Nanobody steps against YafO

The target is YafO, an mRNA interferase from Gammaproteobacteria, and the binder is a nanobody; each chain is numbered sequentially from its first residue.

Target: MGVSVTVHKDVEFHEVAIVYAKLLEHWKRTALLPSVFGRDGQWEHNSRTLDSNIYKLHIRMPDEIPWEKYKPQIDRYSDNYLVYVQHWMDSKSFQVISIMSPKAHELAKTSFLTELERRAEEFHSI
Starting binder: DVQLQESGGGLVQAGGSLRLSCAASGSTLSILLGGWWRQAPGKEREFVARITSSGVAKLADSVKGRFTISIDSAENTLALQMNRLKPEDTAVYYCFAIIGDHYWGQGTQVTVSS

Structure prediction before any mutation:
Amino acid sequence: MGVSVTVHKDVEFHEVAIVYAKLLEHWKRTALLPSVFGRDGQWEHNSRTLDSNIYKLHIRMPDEIPWEKYKPQIDRYSDNYLVYVQHWMDSKSFQVISIMSPKAHELAKTSFLTELERRAEEFHSI
Amino acid sequence: DVQLQESGGGLVQAGGSLRLSCAASGSTLSILLGGWWRQAPGKEREFVARITSSGVAKLADSVKGRFTISIDSAENTLALQMNRLKPEDTAVYYCFAIIGDHYWGQGTQVTVSS
């Protein structure tokens, strides 16, 4: 049918992840950027996460003020990440595998990236 | 066009109660998540409460035990029950809802006199 977004069973902030997965689905389907979604990227110097097709999306949590609509996506930085994976065999299939909050940048310097790789490989094996 | 209709504000004595309501119109889509922020004079906006369509709520520490948030998915409405109000709860209360995107209400003044 089109874009589908699921949520990994081990995701943090599960109730928020379910809501934000629906926002991600809408964004990927329509290109209409939610006000809580910011800079989208990858860990460009980490080949394992790149090979696993893992993306980090800067987000505002529901208890934070969303960005103004006029602020370009590329300029919307935060220390919370919605981490999602695009399926390597089906470009319209995605999964939210983590919400890193607070201090996402600090957490990204730890072995937690290995946990993200594990979750991504589970999704890719479907 | 989505609109959030707010009601229930006003003037109340310390220790009293108020119930704020927020109804979404202009869309057939349900509220996925919604809640309230508030802004007191000379202060930044402050998160108050949120609730998901499945009924999972979060409240700010400053209002925990005094405020209760609820959602009526059939009526597409949110409610904030505010009990044991204090003068420091005086603020403009802004309802917000996620219905495909973020929407804000116009704000409702709550004034708590000592």

Structures and effects on binding alike are computed, so read them as a model's reasonable guesses and not as measurements; whether any of these designs really binds is unknown.

1. The first substitution was R50L, in CDR2 of the binder. Its predicted effect was positive, and L50 became part of the working design. R50 had rested against the target's P62, in a loop, without forming a salt bridge to the acidic D63 next door. L50 kept the contact with P62 and also touched D63. A likely reason is that an uncharged, greasy side chain suits a proline surface better than an arginine whose charge has no partner.

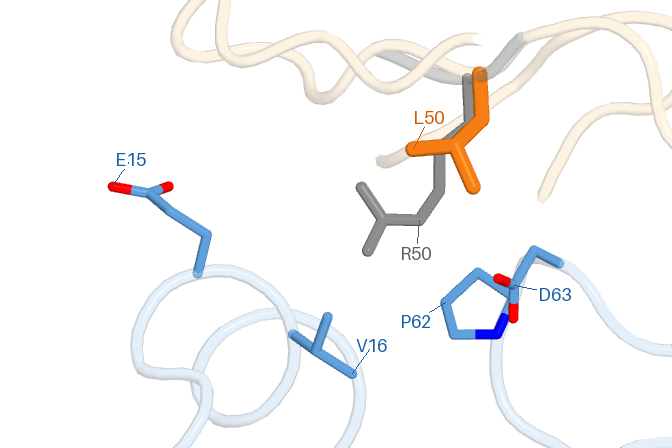
Close-up of R50L, with the old side chain in gray, the new one in orange and the target's residues in blue, including P62 and D63. Only one of the repeated predictions is pictured each time, with dashes for its possible hydrogen bonds; only those that persist from model to model count as bonds in the text.

2. Next came H102R, in CDR3. It came out far behind in the prediction, so the working design kept H102. That histidine had sat against P66, in a target loop. For R102 the model gave no placement that could be trusted, so there are no new contacts to compare. One inference is that a long, flexible, charged side chain is a poor stand-in for a compact aromatic ring beside a proline.

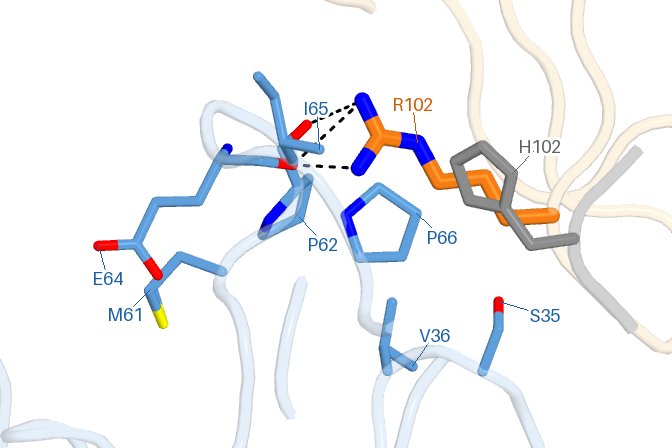
Close-up of H102R, with target residues including V36, P62 and P66.

3. L50I returned to the CDR2 position changed in step 1. It was a poorer predicted binder than the working design, which stayed with L50. The leucine touched both P62 and D63 of the target, whereas I50 kept P62 and lost D63. The two side chains are equally greasy and equal in size, so the difference probably lies in shape: isoleucine branches closer to the backbone, and here it seems to cover less of the target.

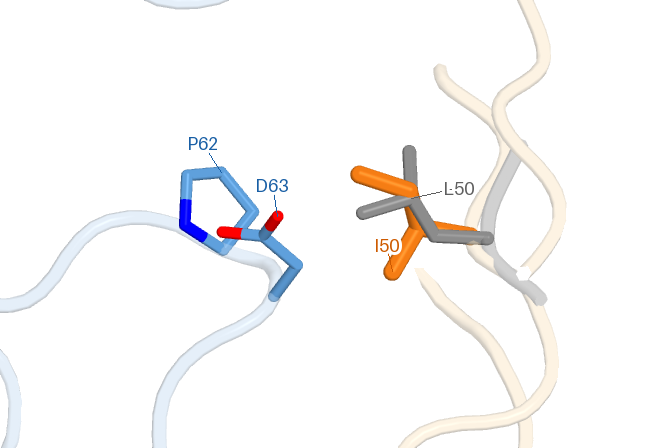
Close-up of L50I, with target residues P62 and D63.

4. S53K placed a lysine in CDR2. The substitution was predicted to be tolerated, with no real change in either direction, and S53 stayed in the working design. Neither the serine nor the lysine made a lasting contact with the target. That fits the flat result: even a large change, from a small polar side chain to a long charged one, would be expected to matter little where the side chain meets nothing.

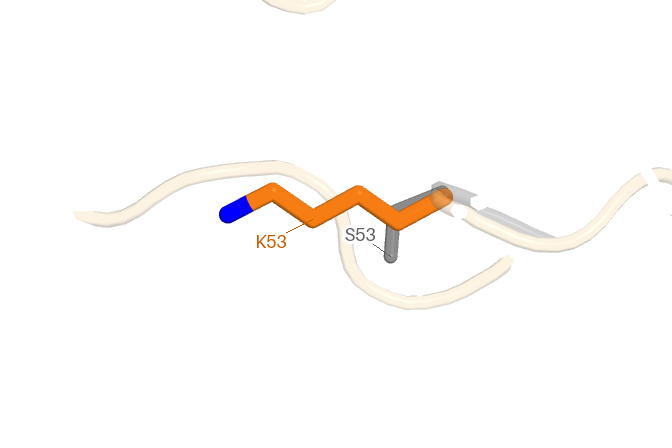
Close-up of S53K, where no target residue is close enough to be drawn.

5. L33W, in CDR1, exchanged a medium-sized greasy side chain for a much larger aromatic one. It was predicted to be severely damaging, and the working design kept L33. The leucine lay between two parts of the target, touching V19 on a helix and P62 in a loop. The model could not place W33 with any confidence. Tryptophan is greasy too, so the problem is more likely its bulk than its polarity.

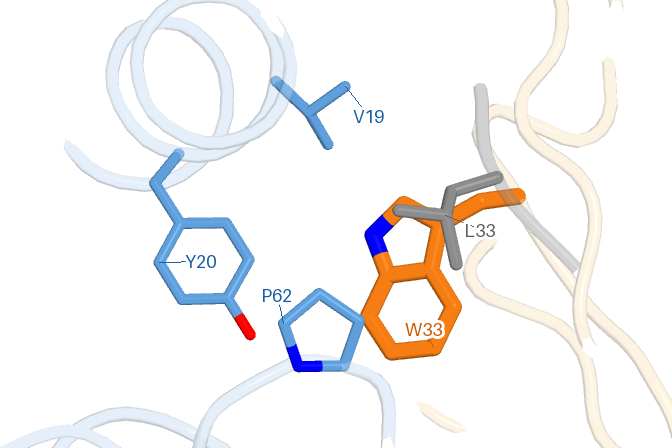
Close-up of L33W, with target residues V19, Y20 and P62.

6. G100Y gave a side chain to a CDR3 position that had none. The result was a far better predicted binder, and Y100 joined L50 in the working design. G100 had only grazed the target's L23 and H26, while Y100 settled against H26, on a helix. Its neighbors shifted as well: the binder's D101 now touched P34 and H102 reached V36, although I98 let go of V19. The gain probably comes at least partly from having a side chain that can reach H26, but the changes around it may share in the effect.

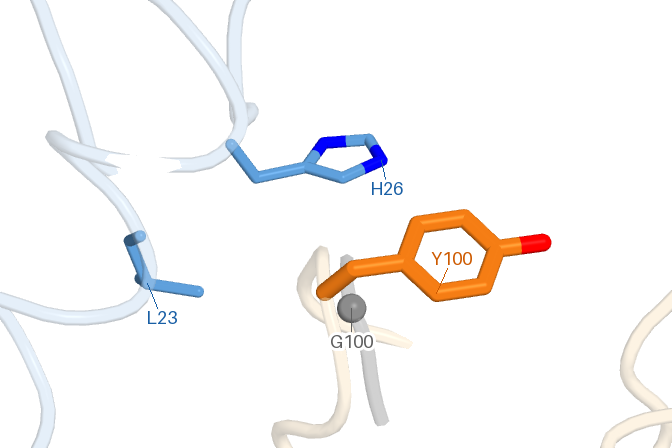
Close-up of G100Y, with target residues L23 and H26.

7. L32S, in CDR1, put a small polar side chain in place of a larger greasy one. It came out behind in the prediction, and L32 was retained. The leucine had touched V19 and K22, both on a target helix. S32 still met V19 but no longer K22, and elsewhere the binder's W104 lost its contact with I65. The simplest inference is that serine is too short and too polar to cover what leucine covers.

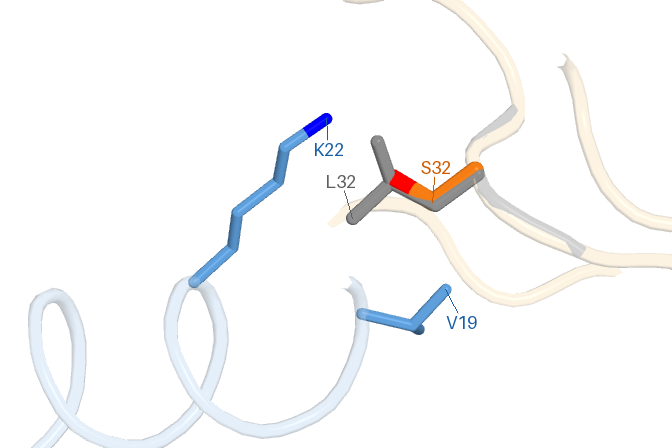
Close-up of L32S, with target residues V19 and K22.

8. L32T tried threonine at the same CDR1 position. This was predicted to be strongly damaging, and the working design again kept L32. Like the serine, T32 held on to V19 and lost K22. The binder's H102 also gave up V36, while I98 regained V19. Threonine is shorter and more polar than leucine, which agrees with a loss. The contacts do not clearly explain why it fared worse than serine, the smaller of the two.

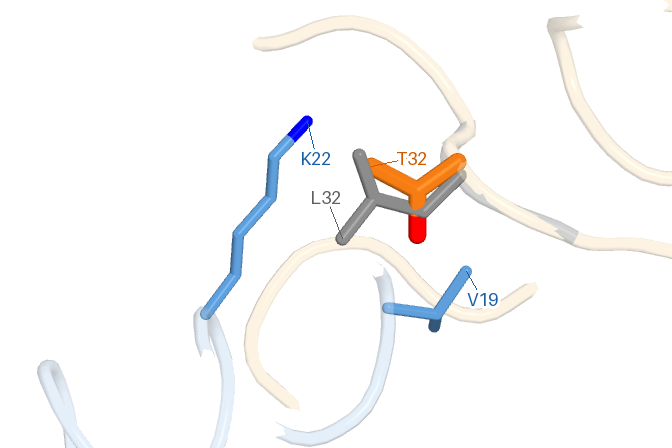
Close-up of L32T, with target residues V19 and K22.

9. D101Y replaced a charged CDR3 residue with a large aromatic one. It was a far poorer predicted binder, so D101 remained. In the working design this aspartate did several jobs: it touched P34, hydrogen-bonded to both the backbone and the side chain of S35, and formed a salt bridge with K69. Y101 kept P34 and added the target's own L32, but the hydrogen bonds and the salt bridge were gone. I98 gained V19 and W104 lost I65. Tyrosine carries no negative charge to pair with K69, and the extra greasy contact apparently did not make up for that.

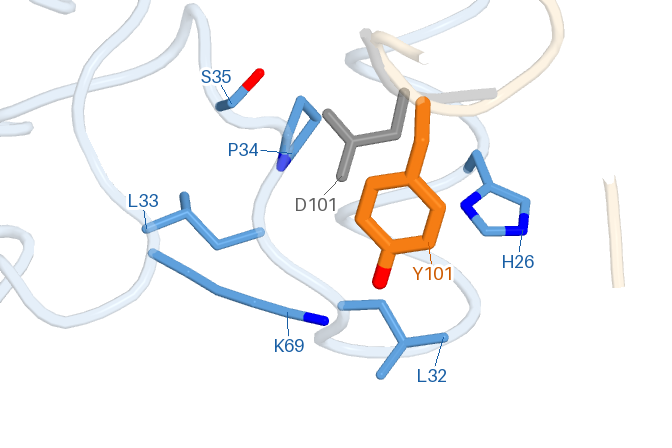
Close-up of D101Y, with target residues including L32, P34, S35 and K69.

10. H102L put a greasy, non-aromatic side chain at the CDR3 position tried in step 2. The predicted effect was negative, and H102 stayed. The histidine had been in contact with V36 and P66; L102 only skimmed S35 and V36. Nearby, D101 lost P34 and its hydrogen bonds to S35. There were gains too, with I98 touching V19 and the backbone of Y100 hydrogen-bonding to H26, but they did not offset the losses. Together with step 2, this suggests that the ring matters here, and that greasiness alone is not enough.

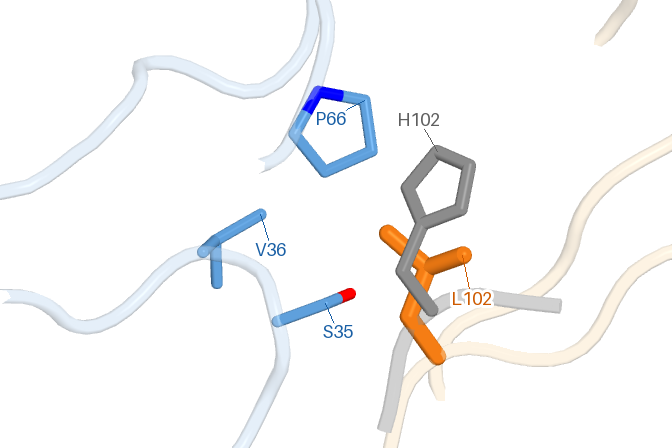
Close-up of H102L, with target residues S35, V36 and P66.

11. L33I, in CDR1, was a much gentler change than the tryptophan of step 5. It was predicted to be neutral, and the working design kept L33. Both side chains touched the same two target residues, V19 and P62. Leucine and isoleucine match in size and greasiness, which probably explains why the exchange made so little difference. Unlike position 50, this site seems indifferent to where the side chain branches.

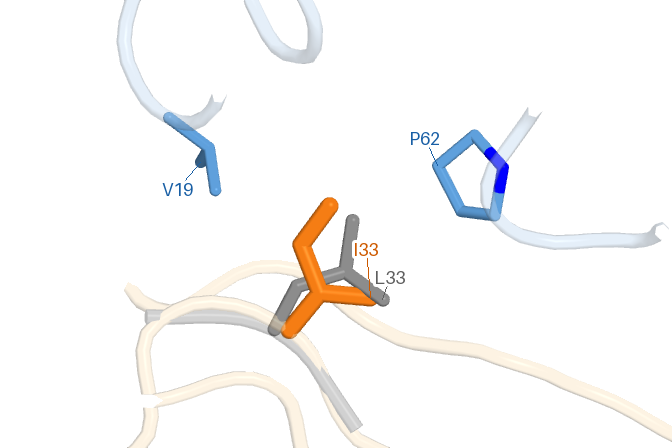
Close-up of L33I, with target residues V19 and P62.

12. K58N, in CDR2, removed a positive charge. The variant ranked behind the working design in the prediction, and K58 was kept. The lysine had formed a salt bridge with the target's D63, while N58 came only marginally near that residue. The binder's H102 also lost V36. Asparagine is polar but uncharged, so it cannot replace the charge pairing with an aspartate, and this is the likeliest source of the loss.

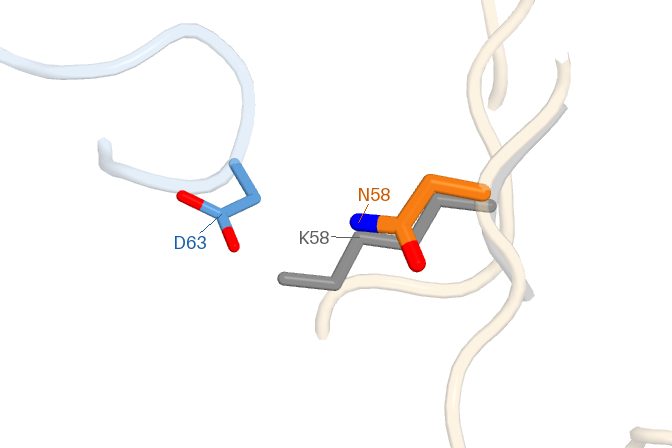
Close-up of K58N, with target residue D63.

13. L29F enlarged a greasy side chain in CDR1. The prediction showed no meaningful effect, and L29 stayed in place. Neither version made a steady contact with the target. As at S53, a side chain that stays clear of the partner would be expected to have little direct say in binding, and the added aromatic ring found nothing to rest on.

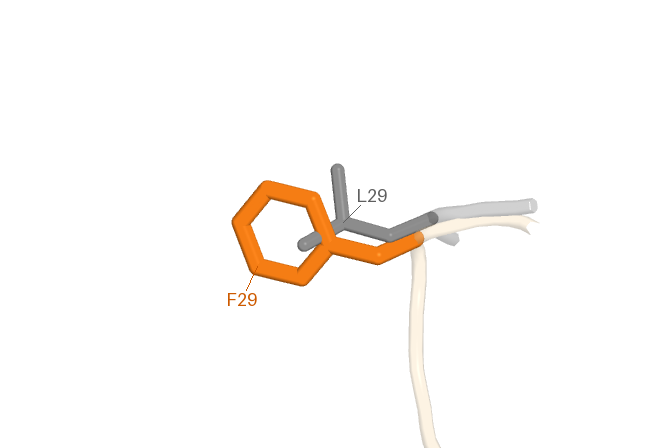
Close-up of L29F, where no target residue is close enough to be drawn.

14. D101G stripped the side chain from the CDR3 aspartate. It was predicted to be heavily damaging, and D101 was retained. The contact with P34, the hydrogen bonds to S35 and the salt bridge with K69 all disappeared, leaving G101 with a glancing touch on L23. Elsewhere R45 gained I65 and I98 gained V19, while W104 lost I65. Glycine has no side chain with which to pair with K69 or bond to S35, so a large loss is no surprise.

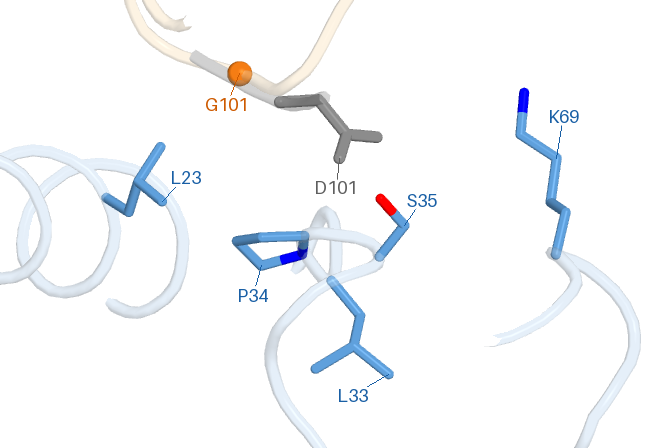
Close-up of D101G, with target residues including L23, P34, S35 and K69.

15. D101P put a rigid, uncharged residue at the same position. It finished far behind the working design in the prediction, which therefore still carried D101. The model offered no dependable placement for P101, so its contacts cannot be compared. Proline, like tyrosine and glycine, lacks the negative charge that pairs with K69. That shared lack is a plausible reason for all three losses, though proline's stiffness may also have disturbed the loop.

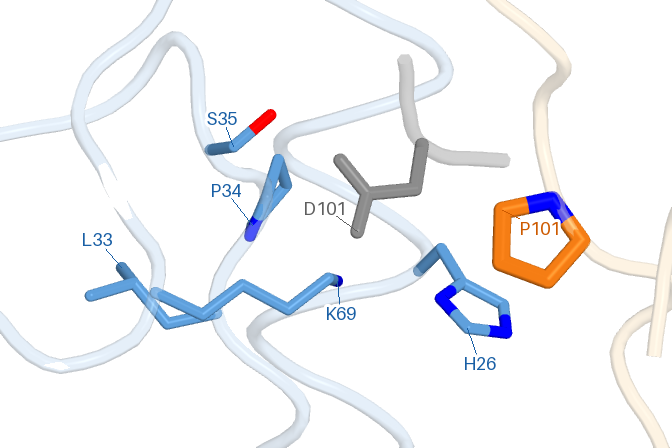
Close-up of D101P, with the variant laid onto the earlier design's pose and target residues including P34, S35 and K69.

16. H102Y exchanged one aromatic side chain in CDR3 for a larger one. It came out ahead in the prediction, and Y102 entered the working design beside L50 and Y100. H102 had touched V36 and P66. Y102 kept both, added P62, and used its side chain to hydrogen-bond to the backbone of P62; I98 also regained V19. Tyrosine offers a broad ring for the greasy surface and a hydroxyl for the hydrogen bond, a combination that neither arginine nor leucine has.

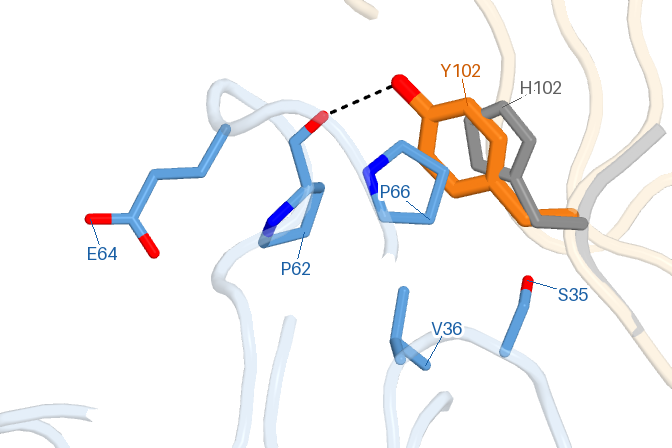
Close-up of H102Y, with target residues including V36, P62 and P66.

17. Y100Q tested a polar, non-aromatic side chain at the CDR3 position filled in step 6. It was predicted to be as good as the tyrosine, no better and no worse, so Y100 stayed. Y100 rested against H26; Q100 did the same and added a hydrogen bond to it. The likely reading is that an aromatic ring is not essential here, and that a side chain able to reach H26 can serve whether it is ring-shaped or polar.

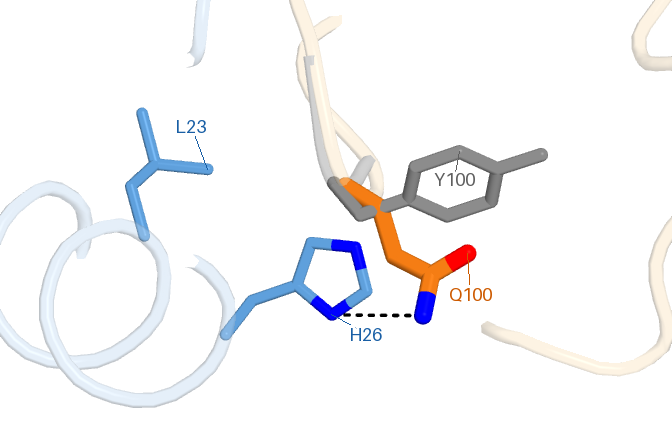
Close-up of Y100Q, with target residues L23 and H26.

The best design overall carries R50L, G100Y and H102Y, and it is predicted to be a far better binder than the starting design.

Final binder: DVQLQESGGGLVQAGGSLRLSCAASGSTLSILLGGWWRQAPGKEREFVALITSSGVAKLADSVKGRFTISIDSAENTLALQMNRLKPEDTAVYYCFAIIYDYYWGQGTQVTVSS

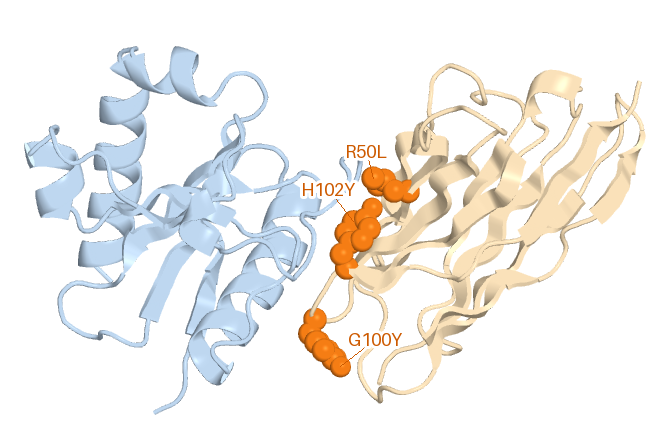
The whole final complex, with the target in pale blue, the binder in pale orange and the side chains that differ from the start as orange spheres.

What this target wants from a binder

The predictions favor a binder that covers a greasy surface and pairs its charges at the edges. In CDR1, position 32 needs a leucine-sized greasy side chain against V19 and K22; serine and threonine both fell short. Position 33 accepts leucine or isoleucine between V19 and P62, but not the bulk of tryptophan. In CDR2, position 50 favors leucine against P62 and D63, over both arginine and isoleucine, and position 58 wants the positive charge of lysine opposite D63.

CDR3 made the largest difference. Position 100 should carry a side chain that reaches H26, and tyrosine and glutamine were predicted to do equally well; how much of the gain over glycine comes from that contact, and how much from the shifts around it, remains open. Position 101 should stay aspartate, for S35 and K69: tyrosine, glycine and proline were all strongly damaging. Position 102 favors an aromatic side chain near V36 and P66, with tyrosine ahead of histidine, and arginine and leucine both behind. Positions 29 and 53 made no steady contact, and the one substitution tried at each changed little, so they are unpromising places to look for gains.